# Nanobody replacements at the surface of a halobacterial ferredoxin subunit

The target is the ferredoxin subunit of a nitrite reductase or ring-hydroxylating dioxygenase from Halobacteria, possibly just one domain of it.

Target sequence: MSEKQKHFVTTADELDDGEHVIVDIKEREIAVFNLDGDYYGLLNYCTHQGGPACEGRLTGELTEDEDGELSYERDGEFVCCPWHGWEFDIKSGHNLARSNEYRVPTYEVVEEGGDLYVTL

Starting nanobody, numbered sequentially along the chain: QLQLVESGGGLVQAGGSLRLSCTASGFAMQMGWFRQGPGKEREFVASILRRGGTTNYADSVKGRFTISRDNAKNTLYLQMNSLKSEDTAVYYCAAGNYIHVDPSSLLNKMSYWGKGTRVTVSS

All structures and outcomes here are computed predictions of how well the interface forms, and none has been checked by experiment.

## Around the target's Glu14 and Glu19

The first round applies Met29Arg/Arg50Tyr to the starting nanobody, and the predicted effect is negative. In the start, binder Met29 rests against target Val21, while binder Arg50 forms a salt bridge with target Glu19 and a hydrogen bond to the backbone of target Glu14. The variant has no reliable modelled position on the target. Putting a charge beside a valine could be costly, as could taking one away from a glutamate, but this pair cannot separate the two.

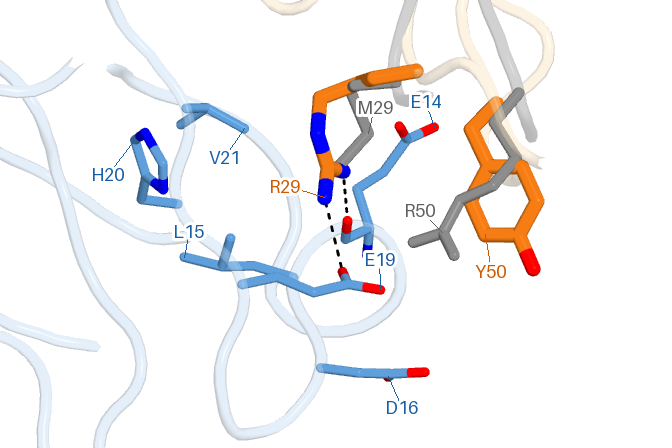
Met29Arg/Arg50Tyr near target Glu14, Glu19 and Val21, with old side chains in gray, new ones in orange and target residues in blue. The close-ups each come from a single predicted structure, whose polar contacts are dashed; a bond that most other predictions lack is treated as absent in the text.

Gly52Ser leaves predicted affinity about where it was. The binder's glycine only grazes target Glu14, and the serine makes a backbone hydrogen bond to that residue. An exposed hydrogen bond often just replaces one to water, which may be why it adds nothing here. Binder Phe27 also loses its contact with target Glu19. The start remains the running best.

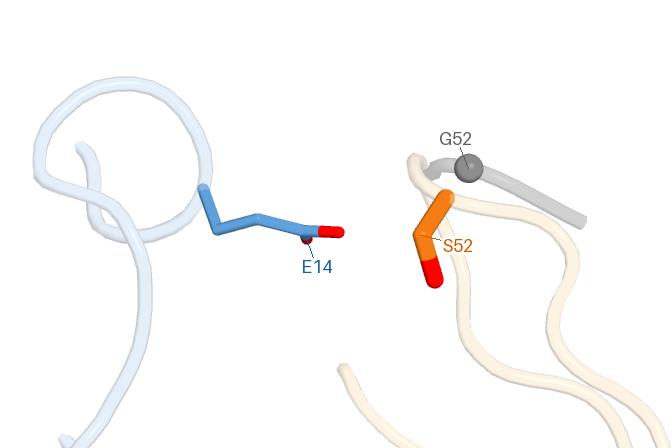
Gly52Ser beside target Glu14.

## Along the target's strands

With His100Asn, the predicted effect is neutral. Binder His100 lies against target Phe8 and hydrogen bonds to the backbone of target Val9. The asparagine gives up both and touches target Val23 instead, while binder Tyr112 gains a hydrogen bond to the backbone of target Glu55. Gains and losses seem to balance, and the replacement is not kept.

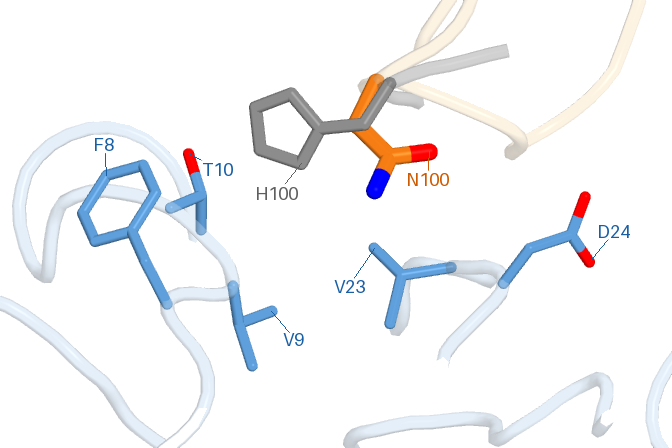
His100Asn with target Phe8, Val9 and Val23.

Tyr98His is expected to reduce affinity. The binder's tyrosine sits against target Ile22, Glu29 and Glu55, and hydrogen bonds to target Glu29, Asn44 and Glu55. With histidine, the complex is too uncertain for contacts to be read. The smaller, more polar ring probably cannot cover the same surface or reach the same partners, so Tyr98 stays.

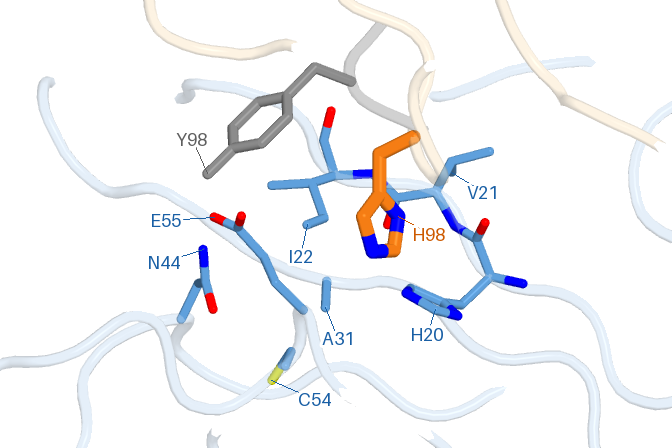
Tyr98His laid onto the earlier design's pose, near target Ile22, Asn44 and Glu55.

The next round tries Met29Ala, with a negative predicted effect. Methionine reaches from the binder to target Val21, whereas the alanine variant settles into no dependable binding mode. A lone methyl group is presumably too short to make that hydrophobic contact, which suggests that length matters at this position.

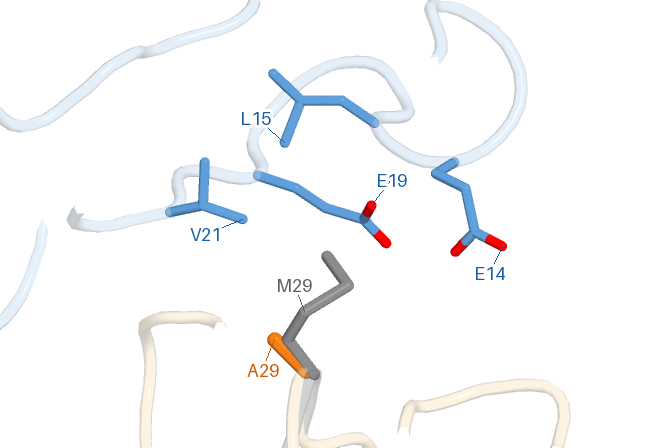
Met29Ala superimposed on the earlier design's pose, with target Glu14, Leu15, Glu19 and Val21.

Asn97Val/Ile99Phe is expected to reduce affinity relative to the start. Binder Asn97 and Ile99 both form main-chain hydrogen bonds with the main chain of target Ile22, much as neighbouring strands do in a sheet. The Ile99 side chain also nestles among target Val9, Val21 and Val23. The variant cannot be placed with confidence. Phenylalanine may be too bulky for that cluster of valines, though the valine at binder position 97 could share the blame.

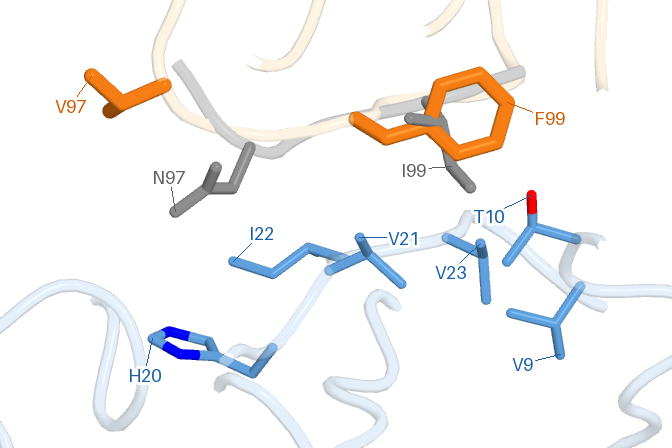
Asn97Val/Ile99Phe alongside target Val9, Val21, Ile22 and Val23.

For Asn97Asp alone, the predicted effect is negative. Aspartate has nearly the shape of asparagine and could in principle keep the backbone pairing with target Ile22, yet no trustworthy complex emerges. Charge is the likely cause: this face of the target is acidic, and its nearby Glu55 would tend to repel another carboxylate.

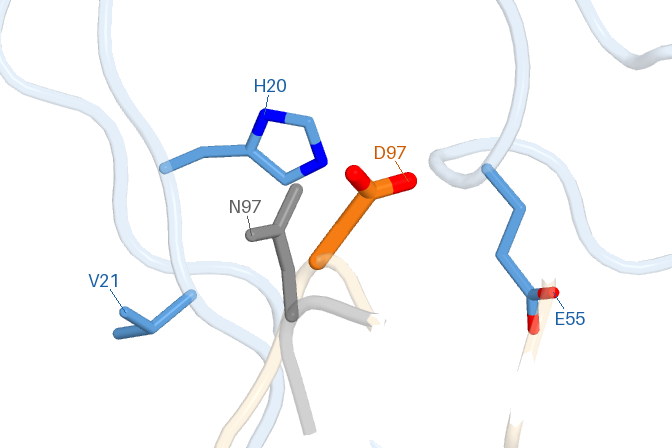
Asn97Asp laid onto the earlier design's pose, next to target His20, Val21 and Glu55.

Ile99Pro is expected to reduce affinity. The isoleucine both pairs with the backbone of target Ile22 and covers the target's valines, while the proline variant has no well-defined pose. Proline lacks an amide hydrogen and restricts the main chain, so it plausibly disrupts the strand-like pairing as well as offering less side chain to bury.

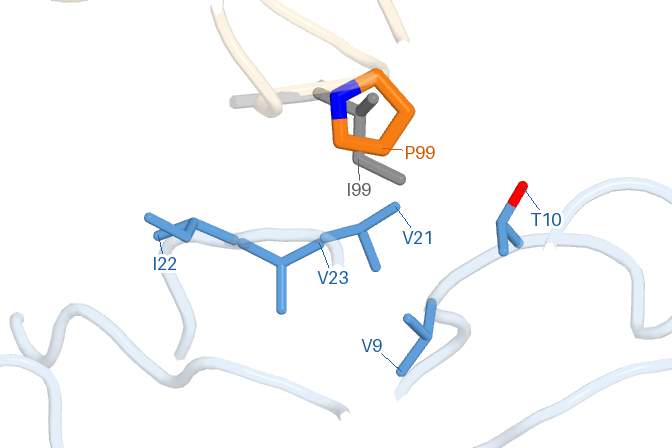
Ile99Pro among target Val9, Val21, Ile22 and Val23.

## The acidic patches on either side of the strands

Arg51Lys/His100Asn makes no appreciable difference to predicted affinity. Binder Arg51 hydrogen bonds to the backbone of target Asp13, leans on target Glu14 and forms a salt bridge with target Asp16. Lysine does all of this and adds a backbone hydrogen bond to Glu14.

This time binder Asn100 keeps the bond to the backbone of target Val9, though it still misses target Phe8, and binder Ile99 picks up a contact with target Thr10. Both replacements appear to preserve the chemistry that matters. The start is still the running best.

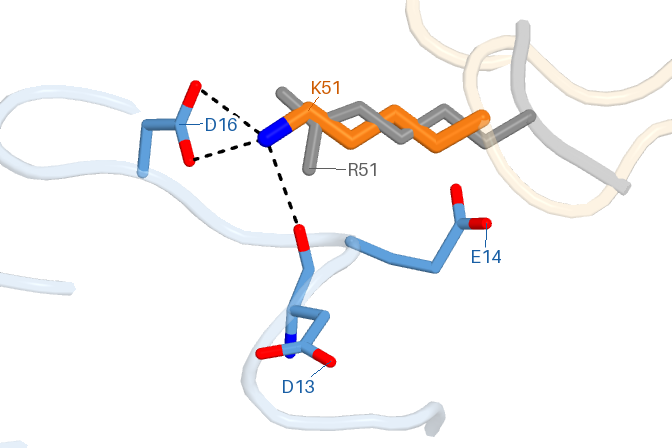
Arg51Lys facing target Asp13, Glu14 and Asp16.

Tyr98Trp is expected to enhance affinity. The tryptophan gives up the tyrosine's hydrogen bonds to target Glu29 and Asn44, along with its packing against target Glu55, but still hydrogen bonds to Glu55. It stays against target Ile22 and Glu29 and extends over target Val23 and Asp24. Binder Tyr112 also gains a hydrogen bond to the backbone of target Glu55.

Taken with the histidine result, this suggests that a broad aromatic surface is worth more here than the tyrosine's particular polar contacts. The Trp98 variant becomes the running best.

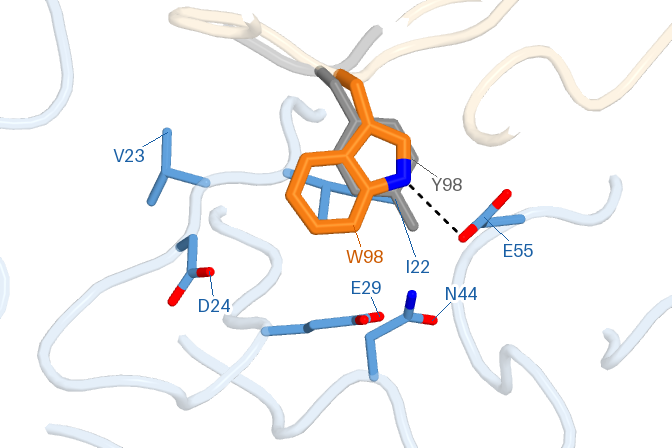
Tyr98Trp with target Ile22, Val23, Asp24, Glu29, Asn44 and Glu55.

Gly52Ser returns on this new background, where its predicted effect is negative. The glycine has no lasting contact with the target, and serine again makes a backbone hydrogen bond to target Glu14. Nearby, binder Arg51 gains a backbone hydrogen bond to the same residue, and binder Met29 now touches target Glu14 and Leu15.

Across the interface, however, binder Trp98 loses its contacts with target Val23 and Asp24 and its hydrogen bond to target Glu55. One reading is that drawing closer on one side unseats the tryptophan on the other, a cost the earlier tyrosine version did not face. Gly52 stays.

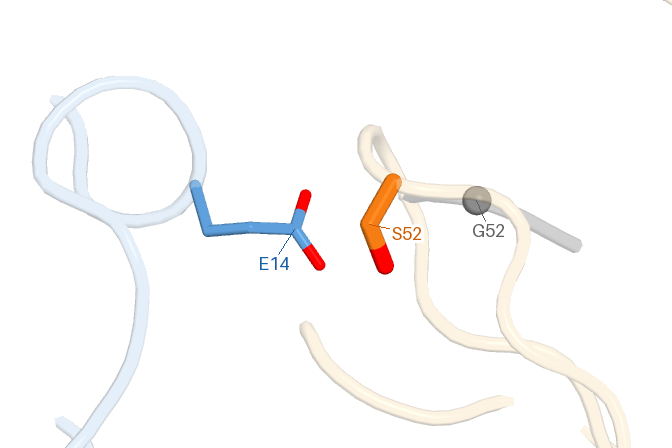
Gly52Ser and the target's Glu14.

Arg51Asn/Trp98Ser has a strongly negative predicted effect. In the running best, binder Arg51 touches target Glu14 and pairs with target Asp16, while binder Trp98 spans target Ile22, Val23, Asp24 and Glu29. No convincing pose remains for the variant. It lacks both a positive charge on one side and a large ring on the other, and the share due to each is unknown.

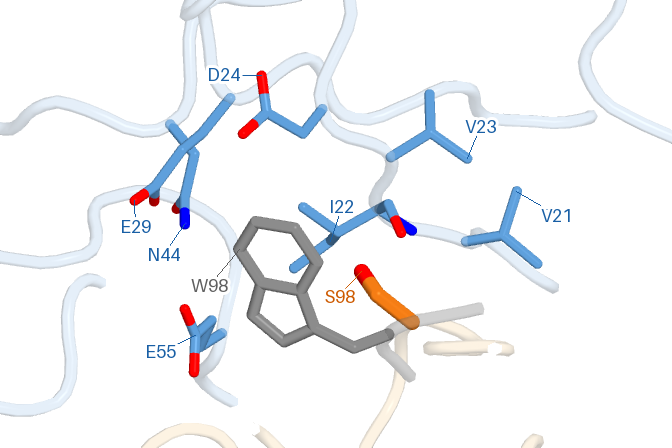
Trp98Ser placed on the earlier design's pose, near target Ile22, Val23, Asp24, Glu29 and Glu55.

For Arg50Lys/Ser111Ala, the predicted effect is positive. At this stage binder Arg50 forms salt bridges with target Asp16 and Glu19. Lysine keeps them, fits against Glu19 and adds a hydrogen bond to the backbone of target Glu14. Binder Ser111 hydrogen bonds to target Glu55, which the alanine only brushes.

The shorter lysine may sit more neatly in the acidic patch, but neither replacement is tested alone, so the alanine may also contribute. Both are carried into the running best.

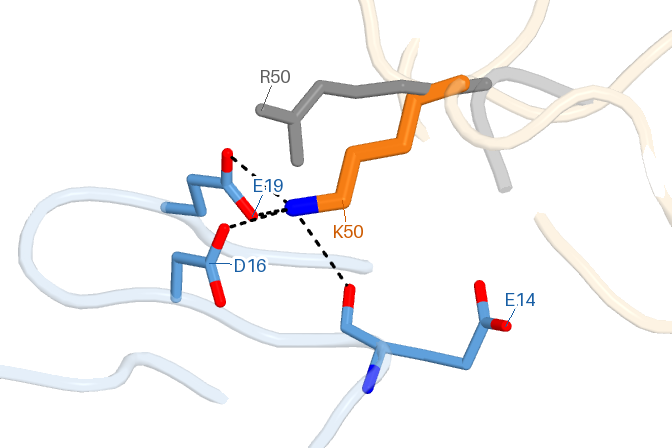
Arg50Lys facing target Glu14, Asp16 and Glu19.

## Between the target's His20 and Glu55

Asn97Tyr is expected to enhance affinity. In the running best, the binder's asparagine touches and hydrogen bonds to target His20, besides pairing with the backbone of target Ile22. Tyrosine keeps the backbone pairing, drops the hydrogen bond to His20 and lies against target His20, Ile22 and Glu55.

Elsewhere, binder Gln1 now meets target Arg57 and hydrogen bonds to its backbone. Binder Trp98 loses its hydrogen bond to target Glu55, and binder Lys109 loses its salt bridge with target Glu29. The extra surface covered by an uncharged ring probably helps outweigh those losses, without the repulsion suspected for aspartate. Tyr97 joins the running best.

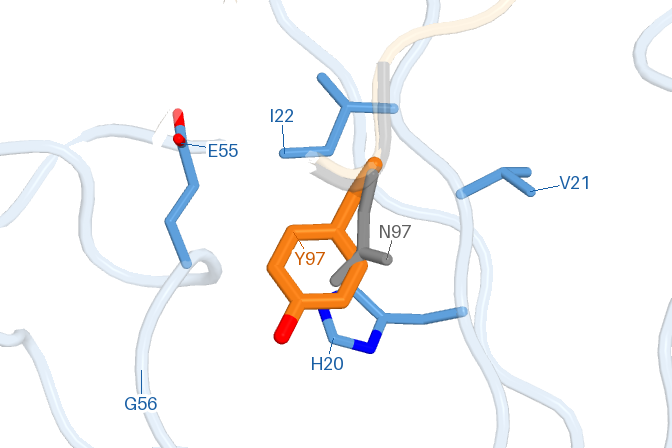
Asn97Tyr beside target His20, Ile22 and Glu55.

## The helix at Glu14 and the strand at Val9

Lys50Arg/Gly52Ser is expected to leave affinity essentially unchanged. Binder Lys50 bridges to target Asp16 and Glu19 and lies against the latter, whereas arginine keeps only the salt bridge with Glu19. Binder Ser52 makes its usual backbone hydrogen bond to target Glu14, where glycine has no steady contact.

Between them, binder Arg51 shifts its salt bridge from target Glu14 to Glu19 and comes against target Asp16. Binder Ile99 loses touch with target Val9. The acidic patch seems to accept several arrangements of positive side chains. Neither replacement is kept.

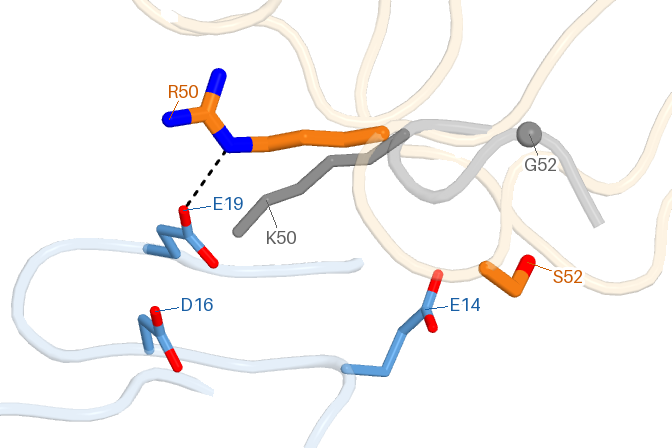
Lys50Arg/Gly52Ser with target Glu14, Asp16 and Glu19.

Met29Arg, now on its own, is expected to reduce affinity sharply. Like methionine, the arginine touches target Val21. It also hydrogen bonds to target Thr10 and engages target Glu14 through packing, a salt bridge and a hydrogen bond to its backbone. Meanwhile binder Gln1 loses its hold on target Arg57.

These contacts do not explain so large a drop. Possibly, stripping water from a charged group beside a hydrophobic patch costs more than the new bonds return. Met29 stays.

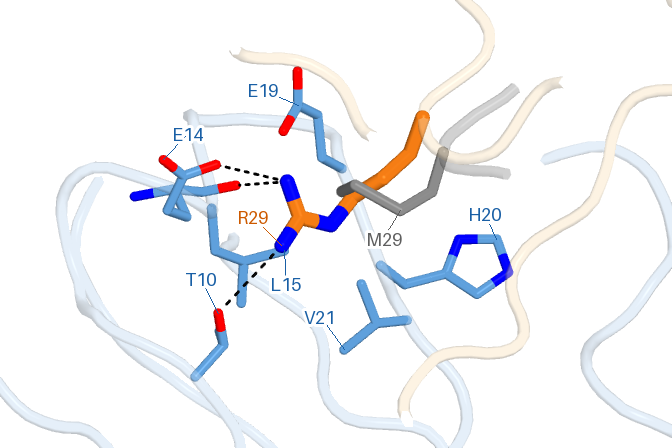
Met29Arg among target Thr10, Glu14 and Val21.

With His100Trp, the predicted effect is large and negative. Both residues hydrogen bond to the backbone of target Val9, and the only contact lost is the salt bridge between binder Arg51 and target Glu14. That hardly accounts for the size of the change. Since the smaller asparagine is tolerated in earlier rounds, crowding by the indole is a reasonable guess. His100 stays.

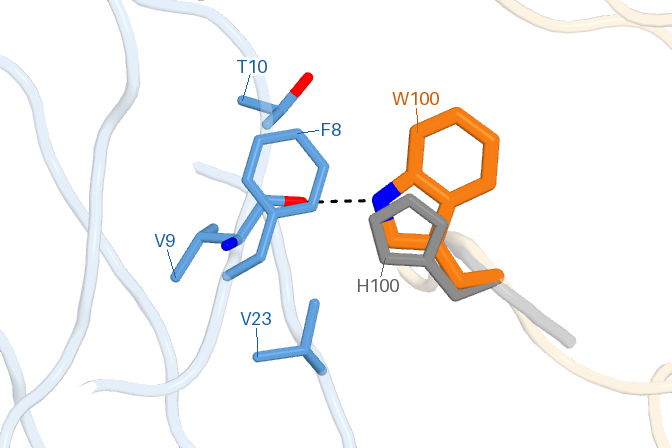
His100Trp near target Phe8, Val9, Thr10 and Val23.

## The whole interface

The best design overall carries Arg50Lys/Asn97Tyr/Tyr98Trp/Ser111Ala. Together these replacements are expected to enhance affinity greatly over the start, although the modelled interface is only moderately confident.

Its sequence: QLQLVESGGGLVQAGGSLRLSCTASGFAMQMGWFRQGPGKEREFVASILKRGGTTNYADSVKGRFTISRDNAKNTLYLQMNSLKSEDTAVYYCAAGYWIHVDPSSLLNKMAYWGKGTRVTVSS

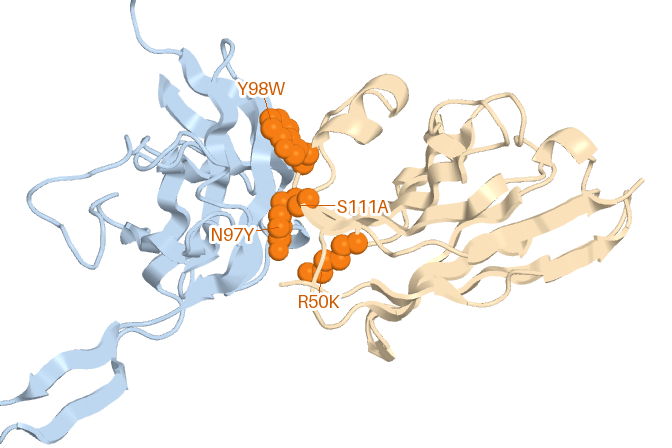
The final complex, with the target in pale blue, the binder in pale orange and the side chains that differ from the start as orange spheres.

The predictions favor a binder whose residues 97 to 99 run along the target strand at Ile22, pairing backbone to backbone and covering it with large, uncharged side chains. Tyrosine does best of those tried at 97 and tryptophan at 98, with isoleucine at 99 seated on target Val9, Val21 and Val23. Methionine at binder position 29 adds a long, nonpolar contact with target Val21.

Beside this core, the predictions favor positive charge at binder positions 50 and 51, facing target Glu14, Asp16 and Glu19. Lysine and arginine both appear workable there. Binder position 100 accepts a modest polar residue, histidine or asparagine. Alanine at 111 is supported only in company with Lys50, and glycine is the safer choice at 52, where serine is neutral at best.

The single replacements to avoid on the binder are aspartate at 97, histidine at 98, proline at 99, tryptophan at 100, and alanine or arginine at 29. On this target, extra hydrogen bonds and salt bridges are an unreliable guide to predicted affinity, and the clearest gains come from wider aromatic coverage around an intact backbone pairing.